Target, a bacterial nuclear transport factor 2 family protein: MGFGWGIAVDAADRNTGQLTEAAFQAWLEGYKAAWENGDPDAVTALFAGDAAYRETPFRPAMQGRDEIRDYWRAGAQDAQREVSFGYEIWAVSGAVGICRWWARFQRVKDGERVELDGVFRCVFGESGEGVPLCRSLEEWWHRRTL

Starting binder, a 93-residue minibinder: GEYEELYEKVLEYKEIFKDNEDYRSVLEDIAEALQDVLDVGEDNITEEQKEEIKDLIKKLKFLLLENMRENEEGASEDELNAYNVLRKFLYGQ

The predicted pose of the binder on its target:
Amino acid sequence: MGFGWGIAVDAADRNTGQLTEAAFQAWLEGYKAAWENGDPDAVTALFAGDAAYRETPFRPAMQGRDEIRDYWRAGAQDAQREVSFGYEIWAVSGAVGICRWWARFQRVKDGERVELDGVFRCVFGESGEGVPLCRSLEEWWHRRTL
Amino acid sequence: GEYEELYEKVLEYKEIFKDNEDYRSVLEDIAEALQDVLDVGEDNITEEQKEEIKDLIKKLKFLLLENMRENEEGASEDELNAYNVLRKFLYGQ
């Protein structure tokens, strides 16, 4: 199969705004790195300035980068250590990405080991360079202590 | 004003959550910082004092969120109400 030679993609086609699986995977790699490194600034770079972040269906979504950064600073940076994150993309359709994800970490305050397993539904907007920006993240998850 | 209303809520939360050492400790810090701010008057609050208050409120907000999240069945109406009041203070929502 001849890759690269026989394929020319019009710049207008590349700018249709449709999320690709490769773009969603790149976004998820950024999310993984931000969480595993406890880096709230890295995570806010993945979200649009007015993004909604609904970490549970039972509470209002966090709104905007400042609230998302504050949440990640208090959580991933200050309250957790030894974070590992994995994911499996289930679907990409239009501007929407859906993945299963799982995580483990230790709570700083008492050493309790936690395992999460859940689903992200992410809606993306116009991309910056490279990685698209998430405008809406919803998550559902189960939690257990180990 | 806004800080006086928050102070009244914080005093209410100190009573509601008096048996929870983690909430009580942070609420005491918040009440002290708010009292200092109210002593100078809301028109005289410095940006440094505003940031100190916001940092303490963010601490309590996260503690409430963490506890509600970790106790699927046990999130109380009082905890959720406090969380929403603090969110409104910090972000207008």

The binder's third and fourth helices face a mixed surface on the target: acidic Glu55, Glu67 and Asp70, basic Arg59, Arg107 and Arg143, and the less polar Tyr71, Ala74, Gly75 and Trp141. Every structure and outcome here is computed, with nothing measured in a laboratory. Each candidate is made from the template, the best design so far, and compared with it.

Problem: Is Y91Q predicted to favour binding or disfavour it?

Solution: It strongly disfavours it, and the template stays. Binder Tyr91 rests against target Glu67 and hydrogen-bonds to Asp70, whereas the Gln91 candidate cannot be placed reliably. Glutamine can hydrogen-bond too, so tyrosine's broad ring and reach probably matter.

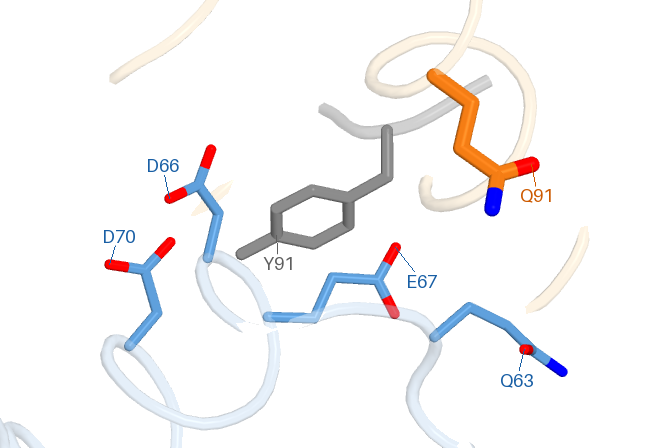
Y91Q near target Glu67 and Asp70, with the old side chain gray, the new one orange and target residues blue. Here and below, any dashes link polar atoms that lie close in one sampled model; the text counts only contacts that most of the models share.

Problem: What happens to predicted affinity when E70L+L80F+Y83F is introduced?

Solution: It falls sharply, and the candidate is dropped. Binder Glu70 forms salt bridges with target Arg107 and Arg143, which leucine cannot do. Binder Leu80 touches target Arg59, and Tyr83 only grazes the site. With no dependable model of the new complex, no single replacement can be blamed.

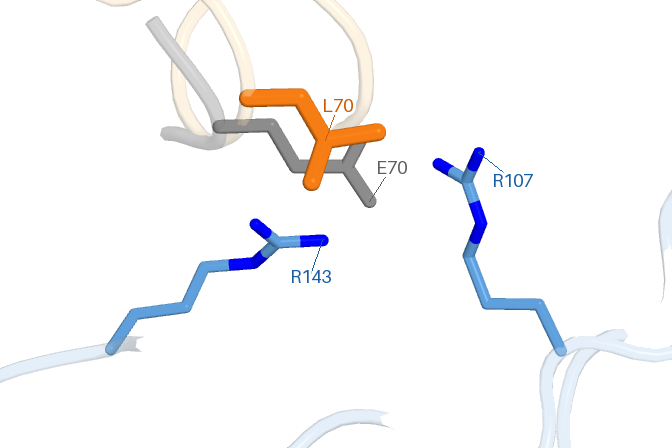
E70L, overlaid on the template's pose, with target Arg107 and Arg143.

Problem: Good or bad for modelled binding: E66F+L80E?

Solution: Good, and this becomes the template. Binder Glu66 hardly reaches the target, but Phe66 lies against its Tyr71, Ala74 and Gly75. Binder Phe62 gives up target Gly75 and Ala79 and meets Asp70. Binder Glu80 keeps leucine's contact with target Arg59 and adds a salt bridge. Both replacements suit their surroundings, so either or both may be responsible.

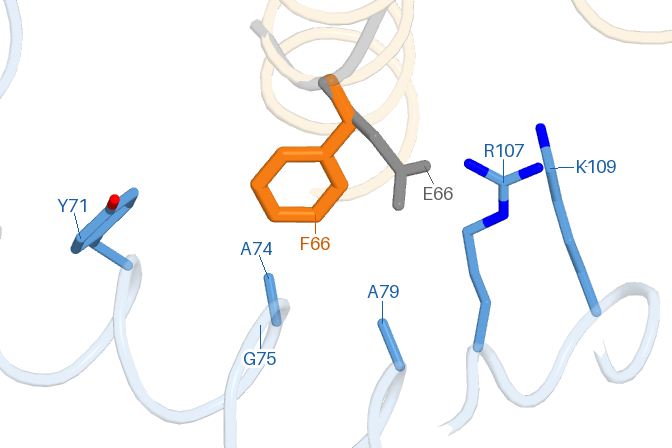
E66F with target Tyr71, Ala74 and Gly75.

Problem: How does K61A look for predicted binding?

Solution: Promising: binding improves, and Ala61 is carried forward. This third-helix replacement removes a salt bridge to target Glu67 and makes no lasting contact itself, while binder Tyr91 settles against target Asp70. Perhaps lysine crowds an area that binder Arg87 and Tyr91 already serve.

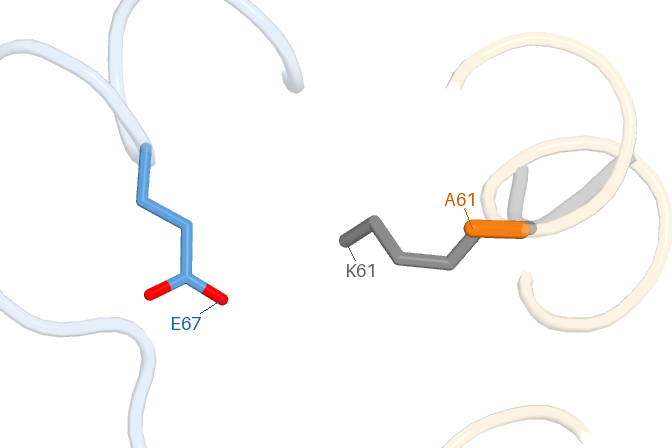
K61A beside target Glu67.

Problem: Is R69L+E72L expected to favour binding or disfavour it?

Solution: It disfavours it, so the template stands. Binder Arg69 pairs with target Glu55, hydrogen-bonds to Tyr71 and leans on Trp141. Leu69 touches Glu55, Thr56 and Trp141 but loses the polar bonds, a plausible cost. Binder loop position 72 is marginal with either side chain. Binder Glu70 also loses its backbone hydrogen bond to target Arg143, and Tyr83 leaves target Arg59.

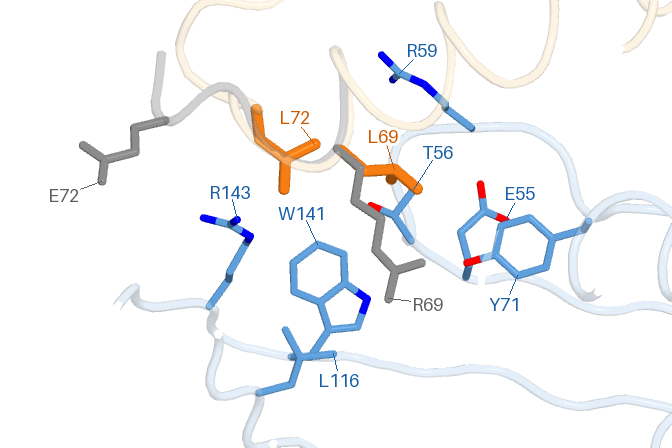
R69L+E72L with target Glu55, Tyr71, Trp141 and Arg143.

Problem: What happens to computed affinity with R69K+E70Y?

Solution: It falls, and neither replacement is kept. Binder Lys69 preserves arginine's partners and adds a backbone hydrogen bond to target Arg143. Binder Tyr70 touches target Phe105, Leu116 and Arg143 but forfeits the salt bridge to Arg107, while binder Met68 leaves target Arg59. The lost charge pair is a reasonable suspect, though lysine may contribute.

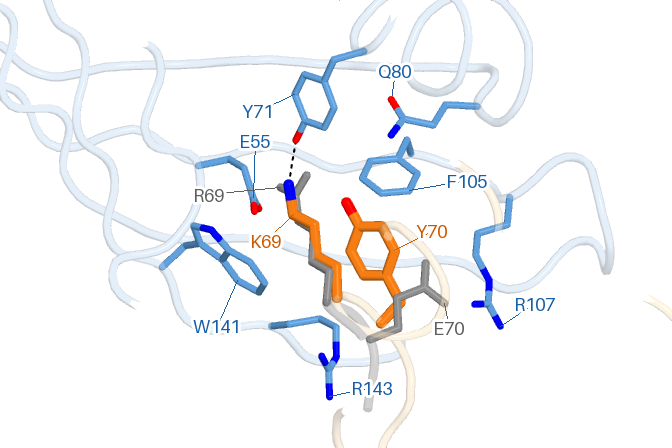
R69K+E70Y with target Glu55, Phe105, Arg107 and Arg143.

Problem: Good or bad for predicted binding: F62L?

Solution: Very bad, and Phe62 stays. From the binder's third helix, phenylalanine covers target Asp70, Tyr71 and Ala74. Leucine retains Asp70 and Ala74 but misses Tyr71. Being hydrophobic is apparently not enough here, and a ring large enough to meet Tyr71 seems important.

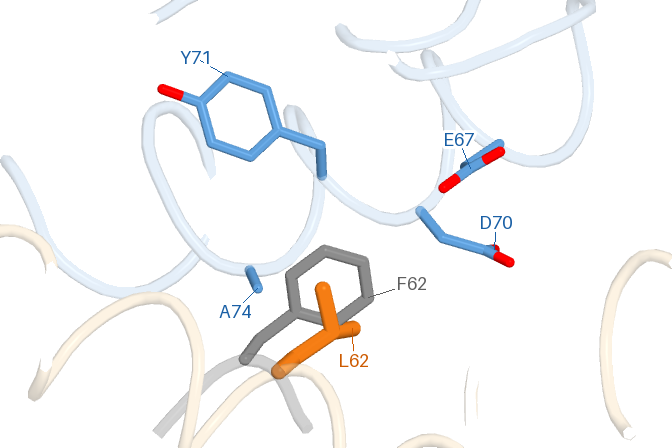
F62L with target Asp70, Tyr71 and Ala74.

Problem: How does L65H+R69K+R87W look for modelled binding?

Solution: Very poor; binding deteriorates and the template remains. Binder His65 keeps target Tyr71 but trades Arg59 for Glu55, and Lys69 again retains arginine's partners. Binder Trp87 lies on target Pro60 and Met62, surrendering arginine's salt bridge to Glu67 and hydrogen bond to the Ala61 backbone. Binder Glu70 also shifts, breaking its salt bridge to target Arg107. Nonpolar contact may be a poor substitute for these bonds, but the causes cannot be separated.

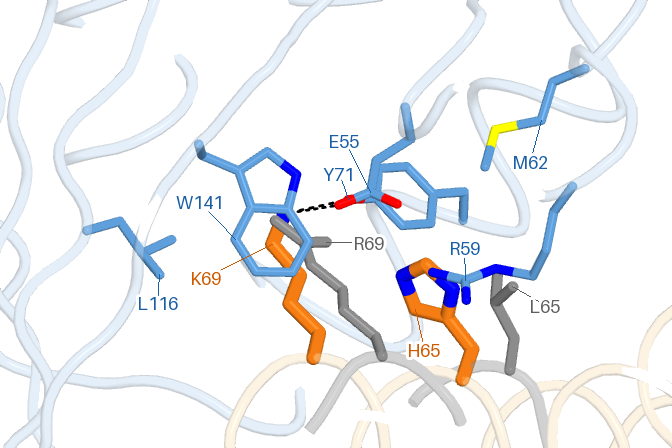
L65H+R69K with target Glu55, Arg59, Tyr71 and Trp141.

Problem: Do the predictions have E80A+R87M+Q93N favouring binding or disfavouring it?

Solution: Disfavouring it heavily, so it is set aside. Binder Ala80 loses target Arg59, and Met87 merely brushes target Glu67, without arginine's bond to Ala61. At the binder's tail, Asn93 hydrogen-bonds to target Glu67, which Gln93 scarcely reaches. That gain probably cannot offset stripping the fourth helix of its salt bridges.

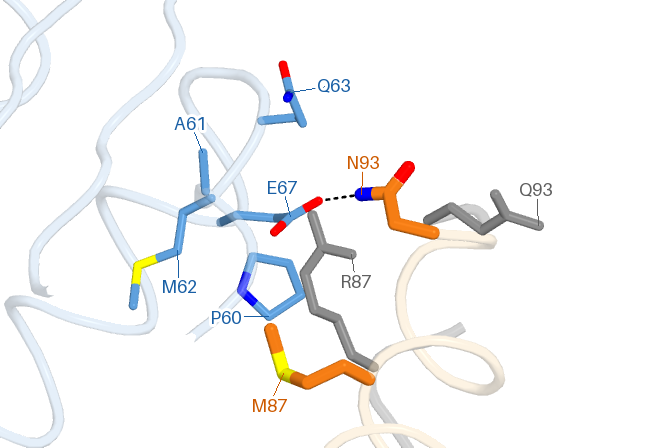
R87M+Q93N with target Ala61, Gln63 and Glu67.

Problem: What happens to expected affinity when R69E+Y83F is introduced?

Solution: It falls, leaving the template unchanged. Binder Glu69 still touches target Trp141, but loses the Tyr71 hydrogen bond and puts a negative charge beside Glu55. Binder Phe83 meets target Arg59 as tyrosine does, although Met68 loses that contact. Charge repulsion is the likelier explanation.

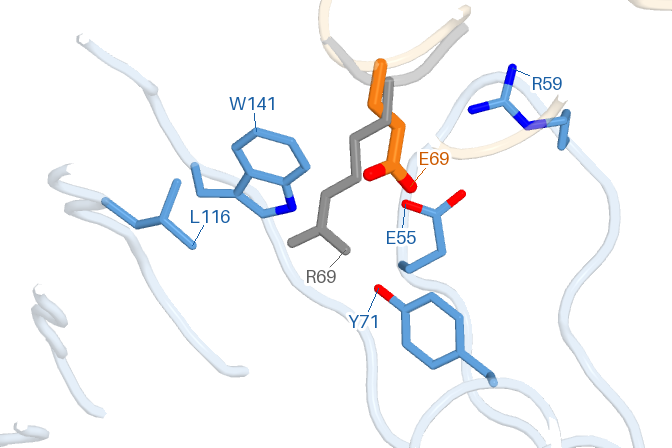
R69E with target Glu55, Tyr71 and Trp141.

Problem: Good or bad for computed binding: L65R+M68W?

Solution: Bad, and the pair is discarded. Binder Arg65 gains a salt bridge to target Glu55, a hydrogen bond to the Pro60 backbone and contact with Met62, but abandons leucine's partners, Arg59 and Tyr71. Binder Trp68 touches target Arg59 as methionine does. The fourth helix's contacts rearrange, with Tyr83 moving from target Arg59 to Glu67. The new bonds may come at the price of a snug fit.

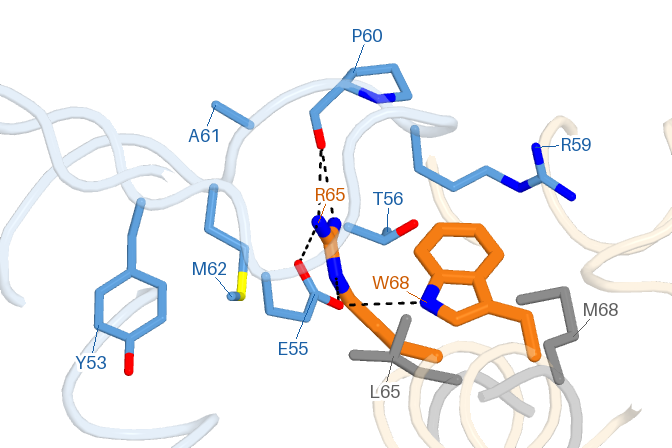
L65R+M68W with target Glu55, Arg59, Pro60 and Met62.

Problem: How does R69Y+R87S+Y91K look for predicted binding?

Solution: Very poor; the candidate has no trustworthy placement and is dropped. It removes the binder arginines that pair with target Glu55 and Glu67, along with the ring that sits on Glu67 and Asp70. Lys91 might seem suited to those acids, but it does not rescue this combination.

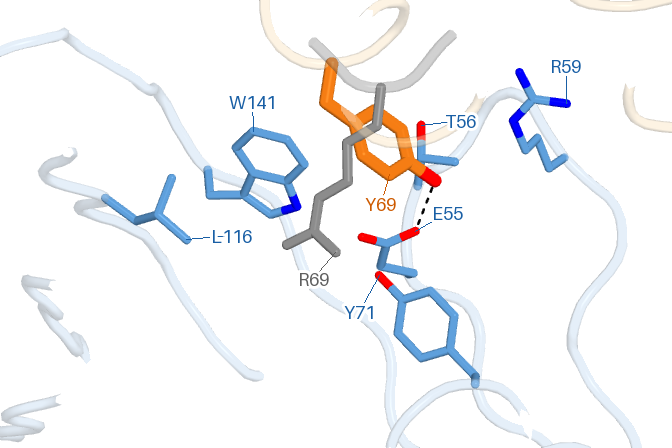
R69Y with target Glu55, Tyr71 and Trp141.

Problem: Is K58M+E80D+Y91F predicted to favour binding or disfavour it?

Solution: It disfavours it greatly, and the template holds. How this candidate would sit is uncertain. Binder Met58 cannot form lysine's salt bridge to target Asp70, Phe91 lacks the hydroxyl that bonds to the same acid, and Asp80 has less reach toward target Arg59. Modest changes in shape may together undo important polar contacts.

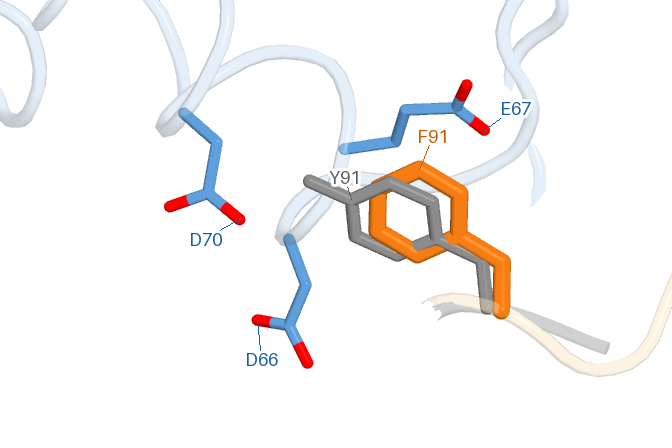
Y91F, overlaid on the template's pose, with target Glu67 and Asp70.

Problem: What happens to modelled affinity with F62N+E80Q+Y91H?

Solution: It falls steeply, no credible arrangement emerges, and nothing is kept. Binder Asn62 lacks the ring that meets target Tyr71, Gln80 lacks the charge that attracts target Arg59, and His91 is shorter than tyrosine. Earlier single replacements at positions 62 and 91 suggest that either could be enough.

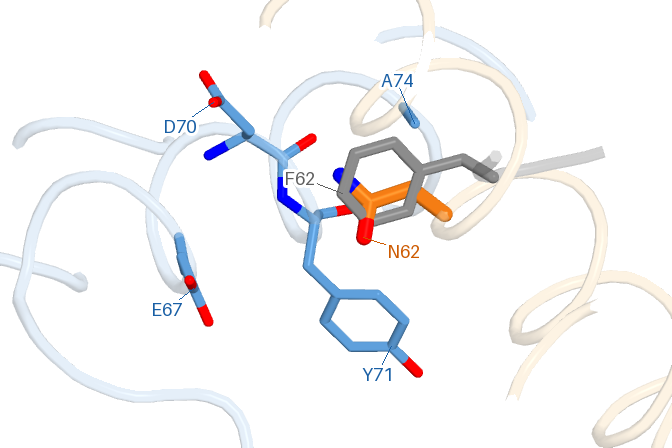
F62N with target Asp70, Tyr71 and Ala74.

Problem: Good or bad for expected binding: Y91I?

Solution: Very bad, so Tyr91 remains. The complex again cannot be modelled with confidence. Isoleucine offers nonpolar bulk but neither a flat ring for target Glu67 nor a hydrogen bond for Asp70. Taken with Y91Q, this suggests that neither polarity nor hydrophobicity alone replaces tyrosine.

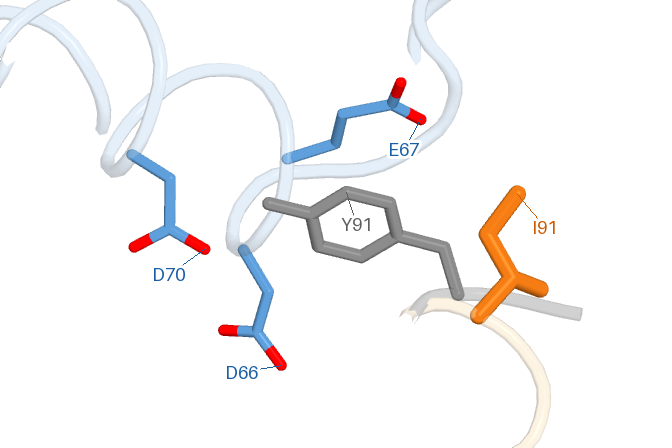
Y91I, overlaid on the template's pose, with target Glu67 and Asp70.

Problem: How does D22E+I57A+E79Q look for predicted binding?

Solution: Promising: binding improves, and all three are kept. These positions, in the binder's second, third and fourth helices, make no persistent target contact before or after. Elsewhere, binder Glu72 gains contact with target Phe58 and a salt bridge to Arg59, while Arg87 lies less closely against target Glu67. The effect may be indirect, and the contacts do not reveal which replacement causes it.

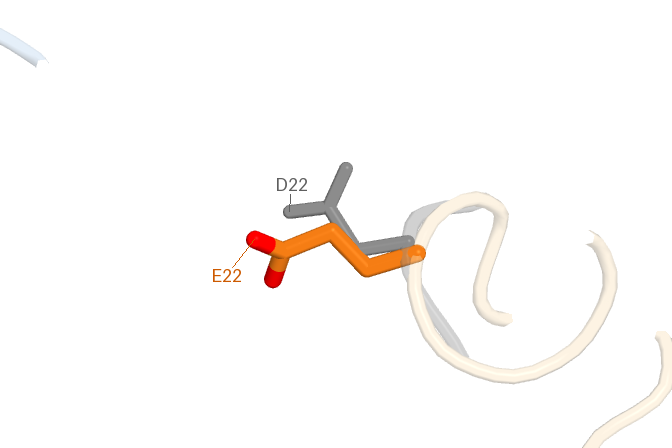
D22E, with no target residue close enough to be drawn.

The best design overall carries D22E+I57A+K61A+E66F+E79Q+L80E and is predicted to bind far better than the start, with a confidently modelled interface.

Final binder: GEYEELYEKVLEYKEIFKDNEEYRSVLEDIAEALQDVLDVGEDNITEEQKEEIKDLAKKLAFLLLFNMRENEEGASEDQENAYNVLRKFLYGQ

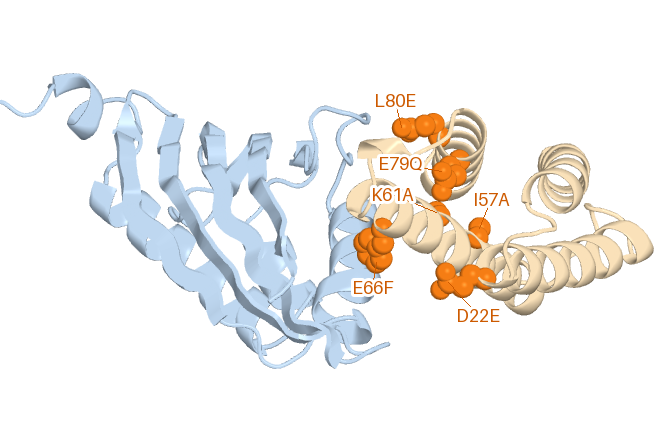
The final complex, with the target pale blue, the binder pale orange and side chains that differ from the start as orange spheres.

The predictions favour a nonpolar centre surrounded by matched charges. Target Tyr71, Ala74 and Gly75 are best covered by binder Phe62 and Phe66, with Leu65 alongside. The target's Glu67 and Asp70 call for the ring and hydroxyl of binder Tyr91. Single replacements make Phe62 and Tyr91 the best-supported requirements.

Around that centre, with evidence mostly from combined replacements, the predictions favour binder Lys58 facing target Asp70, Arg69 facing Glu55, Tyr71 and Trp141, and Arg87 facing Glu67 and the Ala61 backbone. Acidic side chains suit the target's arginines: binder Glu70 for Arg107, and Glu72 and Glu80 for Arg59, which binder Met68 and Tyr83 also touch.

In the binder, they argue against shrinking the rings at 62 and 91, neutralising those charged positions, or placing an acid at 69. Yet a salt bridge is no guarantee of better predicted binding: position 61 does better as a small alanine than as a lysine paired with target Glu67.